# Mutating a minibinder against a thioesterase superfamily protein

The target was a thioesterase superfamily protein from Pseudomonadota.

Target sequence: MTKDAPSLEDFPARTTDKLRYGDTDRQGHVNNAVYSTFFETGRVEMLHAGDVPPPEGKAFVIARVTIDFRREVNWPGEVEIGTGVAAIGNSSIRLRQALFQNGRICASAESVIVLMDETTRRSTPLPEGMRAKLAARMIAGEPAAEDAAG

Starting binder sequence: GFKSLTLEVVEILDEYTDDDGNDVVEVLFRLNGEEEIRAKLTFDKNDRLVSHDLGGVDIPPAVLQLYSPRYFI

Backbone model:
Amino acid sequence: MTKDAPSLEDFPARTTDKLRYGDTDRQGHVNNAVYSTFFETGRVEMLHAGDVPPPEGKAFVIARVTIDFRREVNWPGEVEIGTGVAAIGNSSIRLRQALFQNGRICASAESVIVLMDETTRRSTPLPEGMRAKLAARMIAGEPAAEDAAG
Amino acid sequence: GFKSLTLEVVEILDEYTDDDGNDVVEVLFRLNGEEEIRAKLTFDKNDRLVSHDLGGVDIPPAVLQLYSPRYFI
Repeated sequence: MTKDAPSLEDFPARTTDKLRYGDTDRQGHVNNAVYSTFFETGRVEMLHAGDVPPPEGKAFVIARVTIDFRREVNWPGEVEIGTGVAAIGNSSIRLRQALFQNGRICASAESVIVLMDETTRRSTPLPEGMRAKLAARMIAGEPAAEDAAG
Repeated sequence: GFKSLTLEVVEILDEYTDDDGNDVVEVLFRLNGEEEIRAKLTFDKNDRLVSHDLGGVDIPPAVLQLYSPRYFI
């Protein structure tokens, strides 16, 4: 079996989402575009539950998103989304996610999210309180990243 | 996988509200490590992507939706 396949249990945050018939093509397969929506739901739920909203005047921006499509998702049913922190930079958060149906991985994603000042349009350091809350959401076996150049 | 999509923001060029009340984001992307793509994305009052100009490049609208001014959070 592959050594690189994550399991849902590796992720500190887990989200269940129900498939909508309208998300399927005429063969009953969920459109690839919907996978991005599932990953978004997982990110939002983890960050909201972790009490890490952007501070007033700041916003999170996705600097980079990578999605790997592996297996079709089929209606009817549910999907489960695992979400966790892979690294914490000075102004950035690296997230990893995986999408599962019936215990099988269907897609994985990695996102780099940057905290931006809305007025200056420049990146801004993550507040110390936010860093601690993000560290509590690290994927199992991942060390918390240092702020200094490593 | 043989299907992979990487979208990277090189620079946010502009954000403004147009005369119809839609939010417009102009952004320089790099798709899958290739050439830079200037994108103009228009979102309505409900944060729905209603138009996009990518210069002929095909990026799924749901990925473009991530760049709504209201953000993913």

All structures and outcomes here were computed, and none was confirmed by experiment.

Candidate 1. Lys3Tyr changed a residue in the binder's first strand that formed a backbone hydrogen bond with target Phe69. The modelled interface improved greatly, making this the baseline. Tyr3 kept the bond and also packed against Phe69, probably because its ring suited an aromatic neighbor. Binder Phe2 and Leu66 gained contacts with target Arg70 and Glu40, while binder Tyr67 moved its hydrogen bond from the backbone of target Ile62 to that of Val65.

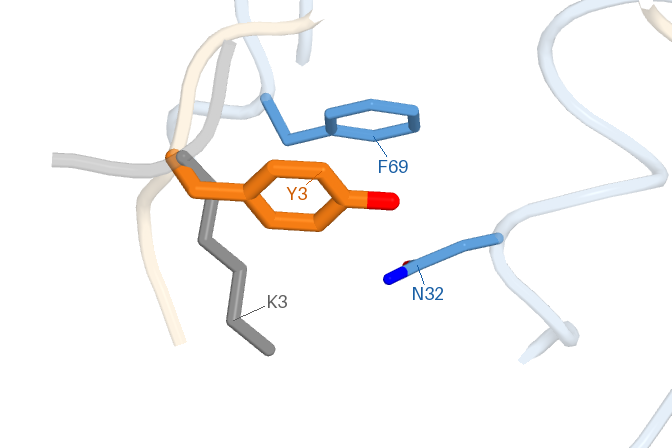
Lys3Tyr is shown near target Asn32 and Phe69, with the old side chain in gray, the new one in orange and target residues in blue. In every panel, a dashed line is a polar contact in that particular model; the text goes by what most predictions agree on, which may be fewer bonds.

Candidate 2. Leu5Lys altered the same strand, where the leucine's backbone paired with target Ile67. The interface deteriorated sharply, and the mutation was dropped. No reliable bound arrangement emerged, so the cause is uncertain, but a charged side chain may have been unsuited to the nonpolar surroundings of Ile67.

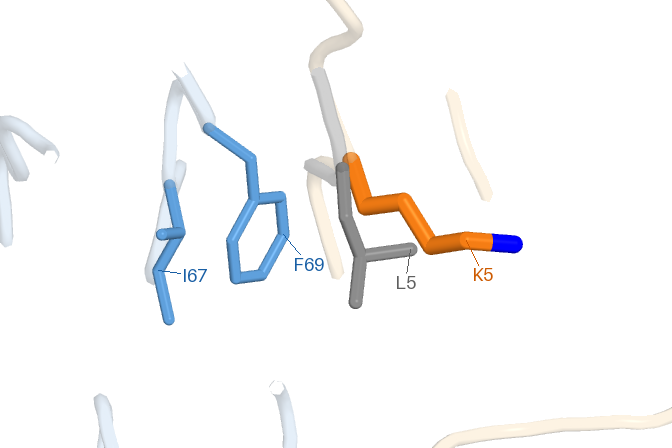
Leu5Lys is shown with target Ile67 and Phe69.

Candidate 3. Ala62Pro replaced an alanine in the binder's helix that rested against target Ala33. The baseline stayed, because the modelled interface deteriorated. Proline still met Ala33, but binder Leu66 lost target Glu40, and binder Tyr67 returned its hydrogen bond to target Ile62. The rigid ring may have shifted how the helix sat.

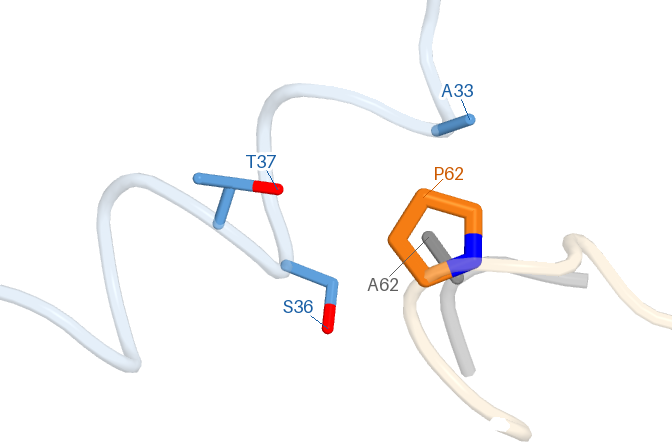
Ala62Pro is shown with target Ala33, Ser36 and Thr37.

Candidate 4. Glu15Asp and Pro69Ala came together. The binder's strand residue Glu15 had formed a salt bridge with target Arg121, and its loop residue Pro69 had grazed target Val61 and Arg121. A large deterioration followed, and neither was kept. Asp15 preserved the bridge, Ala69 made no lasting contact, and binder Tyr67 again switched to target Ile62. Shorter reach or a looser loop could have been responsible, but the two effects could not be separated.

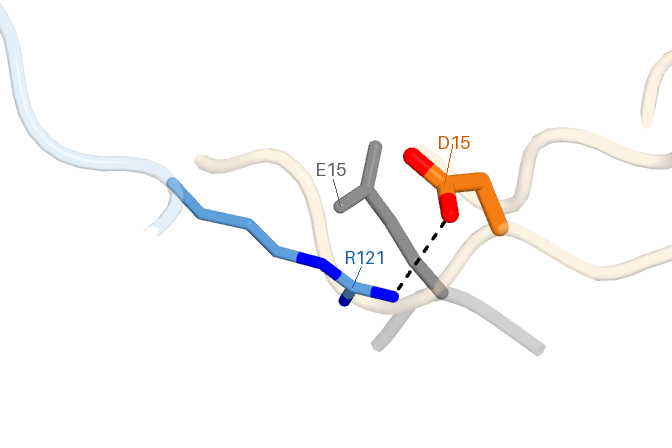
Glu15Asp is shown with target Arg121.

Candidate 5. Ser4His exchanged a binder strand residue that hydrogen-bonded to target Asp68. The modelled interface deteriorated markedly, so serine stayed. Histidine also bonded to Asp68, and binder Tyr67 made the same switch. These contacts hardly explained so large a loss, although the bulkier ring may have fitted poorly between the paired strands.

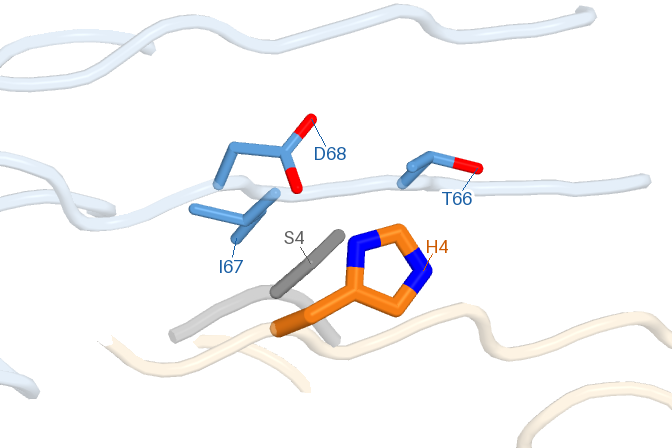
Ser4His is shown with target Thr66, Ile67 and Asp68.

Candidate 6. Ala62Gly removed the binder methyl group that lay against target Ala33. The interface deteriorated, leaving the baseline in place. Glycine only brushed target Ala33 and Ser36. Binder Thr6 and Leu66 lost their packing on target Thr66 and Glu40, and binder Tyr67 switched partners again. Alanine perhaps supported the helix better than either flexible glycine or rigid proline.

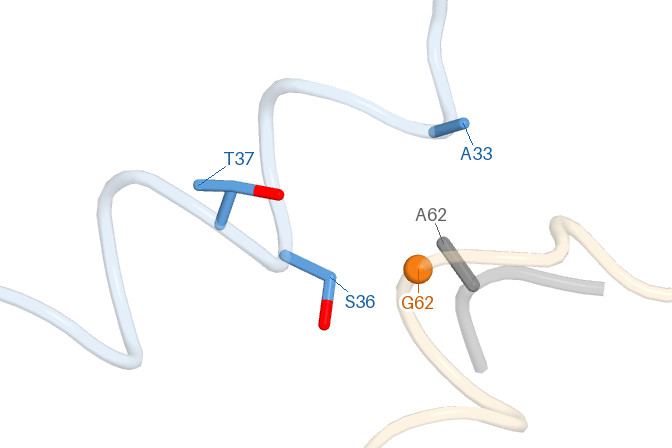
Ala62Gly is shown with target Ala33, Ser36 and Thr37.

Candidate 7. Gly1Ser was combined with Tyr67Phe. The binder's terminal glycine had just grazed target Phe69, while its helical Tyr67 had packed on target Ile62 and bonded to the Val65 backbone. Together they improved the modelled interface and entered the baseline. Ser1 lay against target Arg70, binder Phe2 reached target Arg71, and Phe67 packed on both Ile62 and Val65. A plain ring plausibly suited that hydrophobic patch, though neither mutation could be credited alone.

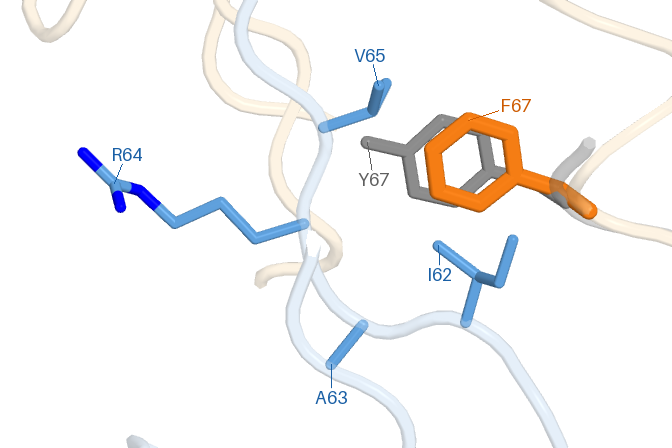
Tyr67Phe is shown with target Ile62, Ala63, Arg64 and Val65.

Candidate 8. Leu66Asn was paired with Ile73Val. Binder Leu66, in the helix, had packed on target Glu40, Ile62 and Val65, and the terminal Ile73 on target Leu47. The interface was essentially unchanged, and the pair was not adopted. Asn66 still touched Ile62 and Val65 and hydrogen-bonded to target Ser36 and Arg43, but Val73 found no stable partner. Binder Ser1 and Phe2 also lost target Arg70 and Arg71, respectively. New polar bonds may have balanced the lost packing.

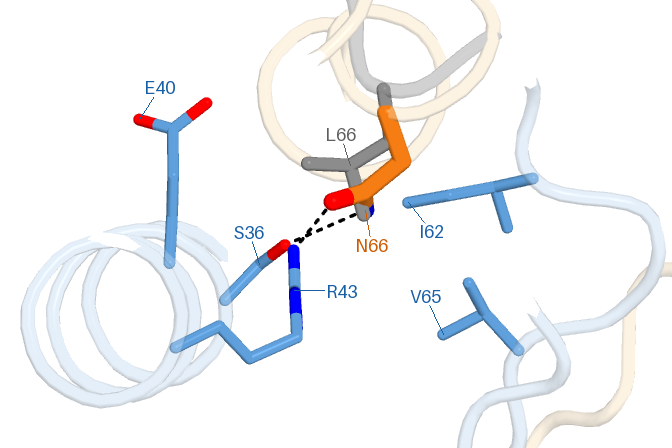
Leu66Asn is shown with target Ser36, Glu40, Arg43, Ile62 and Val65.

Candidate 9. Gly33Asp accompanied Ile73Val. The binder's loop glycine had no persistent target contact, whereas Ile73 touched target Leu47. The modelled interface held about level, so the baseline stood. Asp33 and binder Glu8 both formed salt bridges with target Arg64, and Val73 settled against target Phe60 and Ile113. The added charge pairing may have offset a cost of shortening the last side chain.

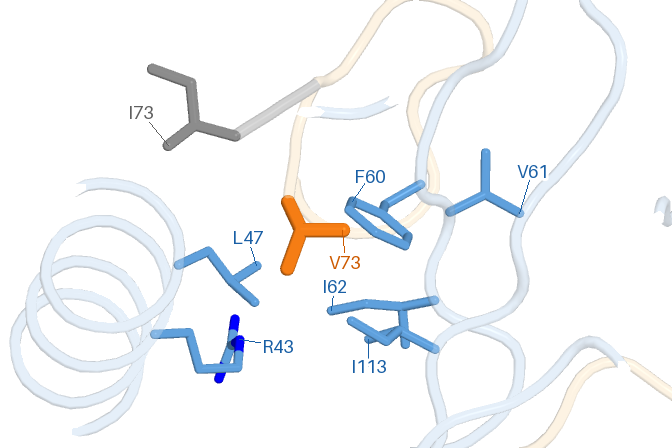
Ile73Val is shown with target Leu47, Phe60 and Ile113, with the old binder laid onto the new pose.

Candidate 10. Glu8Lys reversed the charge of a binder strand residue that lay against target Arg64. This caused the interface to deteriorate and was discarded. Lysine still packed there, but it placed a positive charge beside the arginine, so repulsion was a likely reason.

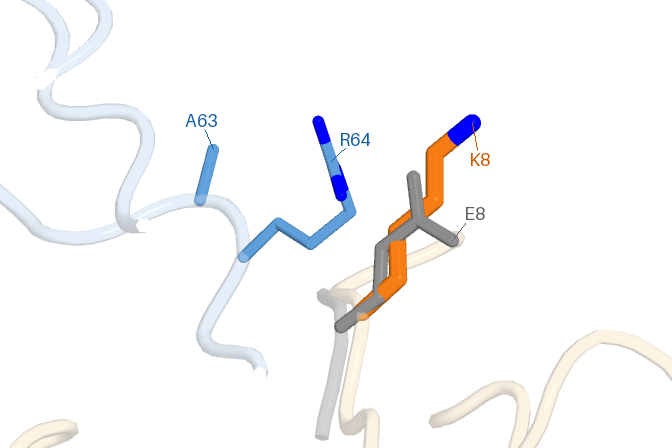
Glu8Lys is shown with target Ala63 and Arg64.

Candidate 11. Ile73Val, on its own, shortened the binder side chain that touched target Leu47. The modelled interface deteriorated, and isoleucine was retained. Valine only skimmed target Val44, and binder Tyr71 lost its packing on target Ile62. The extra carbon apparently helped seat the binder's tail, which suggested that Leu66Asn and Gly33Asp had each compensated for its loss in candidates 8 and 9.

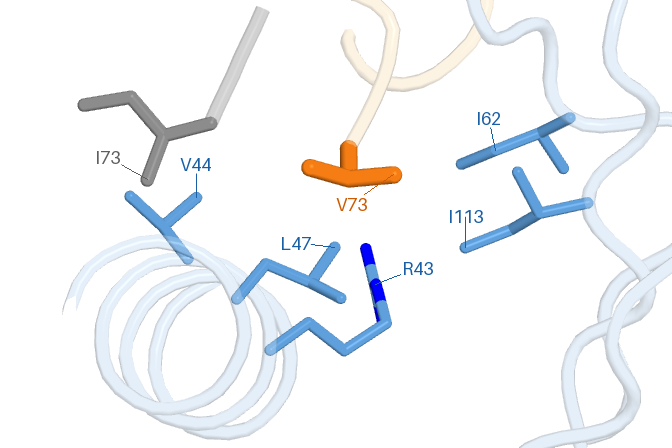
Ile73Val is shown with target Val44, Leu47 and Ile62, with the old binder superimposed on the new pose.

Candidate 12. Phe72Gln replaced a ring in the binder's tail that lightly touched target Pro54 and Phe60. Deterioration followed, and the baseline was kept. Glutamine made only faint contacts with target Ala59, Phe60 and Glu118. At the other end of the binder, Ser1 lost target Arg70, and Phe2 lost its bond and packing with target Phe69. The local change did not readily explain those distant losses.

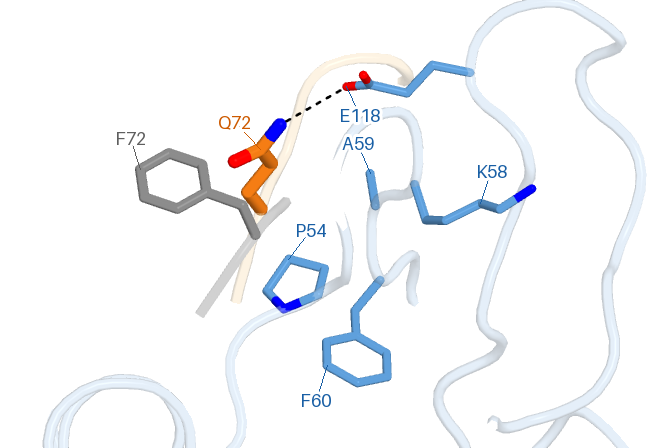
Phe72Gln is shown with target Pro54, Ala59, Phe60 and Glu118.

Candidate 13. Ser4Thr added a methyl group to the binder residue that hydrogen-bonded to target Asp68. It made no appreciable difference to the modelled interface and was not carried forward. Threonine kept the bond. Set beside the histidine result, this suggested that a small hydroxyl side chain suited the position.

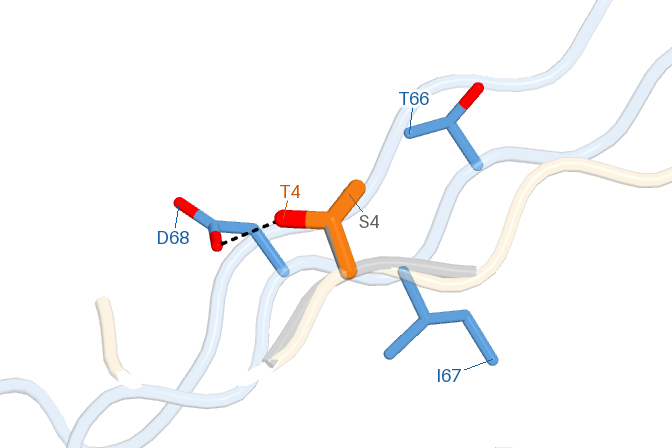
Ser4Thr is shown with target Thr66, Ile67 and Asp68.

Candidate 14. Asp47Tyr changed a binder loop residue with no regular target contact. The interface deteriorated, so aspartate remained. Tyrosine made no lasting contact either, while binder Tyr71 lost target Ile62. Any effect was presumably indirect, and the contacts left its cause unclear.

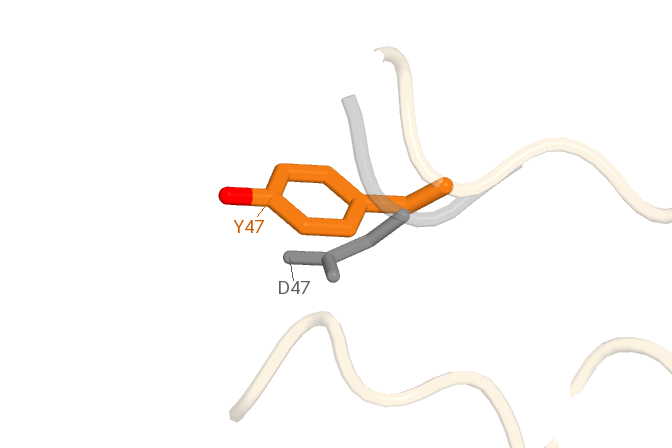
Asp47Tyr is shown, with no target residue close enough to be drawn.

Candidate 15. Phe67Asp put an acid in place of the binder ring that packed on target Ile62 and Val65. The modelled interface deteriorated severely, and the mutation was rejected. Asp67 held no steady contact. Binder Leu7 and Val63 gained packing, but binder Ser1, Pro60 and Leu66 lost some. The hydrophobic patch had accommodated both tyrosine and phenylalanine and was probably a poor home for a small, charged group.

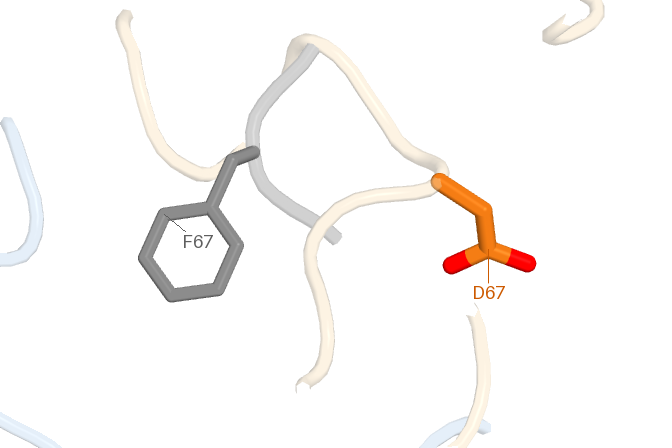
Phe67Asp is shown with the old binder laid onto the new pose and no target residue near enough to be drawn.

Candidate 16. Val9Tyr enlarged a binder strand residue that packed on target Ala63 and paired with its backbone. The result was a steep deterioration, and valine stayed. Tyrosine kept both interactions, but binder Ser1, Phe2 and Leu66 lost packing on target Arg70, Phe69 and Ile62, respectively. The larger ring may have nudged the binder out of its seat.

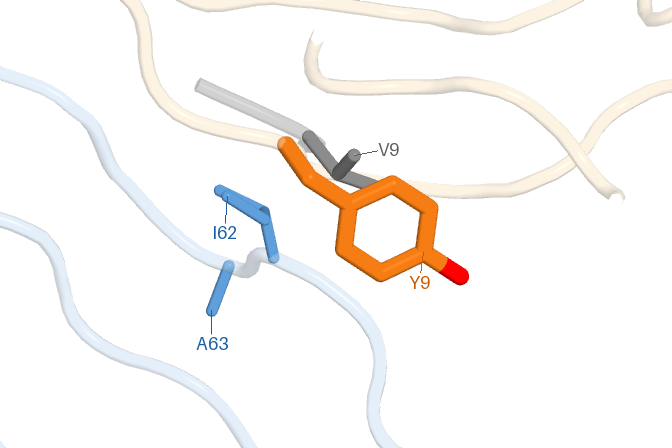
Val9Tyr is shown with target Ile62 and Ala63.

The best design overall was candidate 7, carrying Gly1Ser, Lys3Tyr and Tyr67Phe. Its interface was confidently predicted and greatly improved over the start.

Final binder sequence: SFYSLTLEVVEILDEYTDDDGNDVVEVLFRLNGEEEIRAKLTFDKNDRLVSHDLGGVDIPPAVLQLFSPRYFI

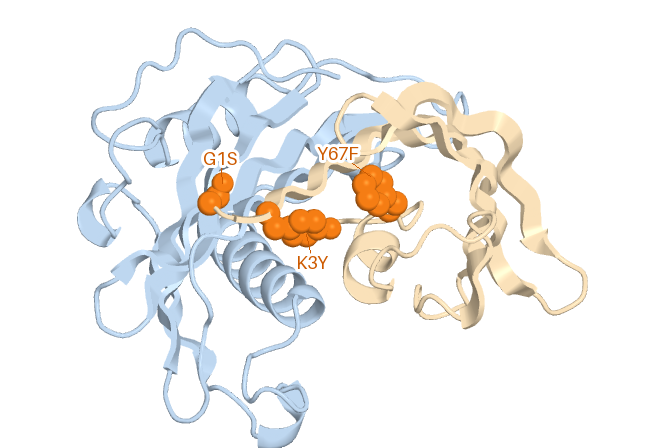
The final complex is shown with the target in pale blue, the binder in pale orange and side chains that differ from the start as orange spheres.

The predictions favored a binder strand, from position 2 to 9, paired with the target's backbone at Phe69, Ile67, Val65 and Ala63. Along it, they favored an aromatic ring at 3 against target Phe69, serine or threonine at 4 for target Asp68, leucine at 5, glutamate at 8 beside target Arg64, and a compact valine at 9. Binder Glu15 supplied a salt bridge to target Arg121.

In the binder's helix and tail, they favored alanine at 62, an aromatic ring at 67 over target Ile62 and Val65, phenylalanine at 72, and isoleucine at 73 against target Leu47. Binder position 66 appeared to accept either leucine or asparagine, although the latter was tried only in a pair.

The changes to avoid, by these predictions, were charged residues at binder positions 5 and 67, a positive charge facing target Arg64, bulky rings at 4 and 9, proline or glycine at 62, and smaller side chains at the last two positions.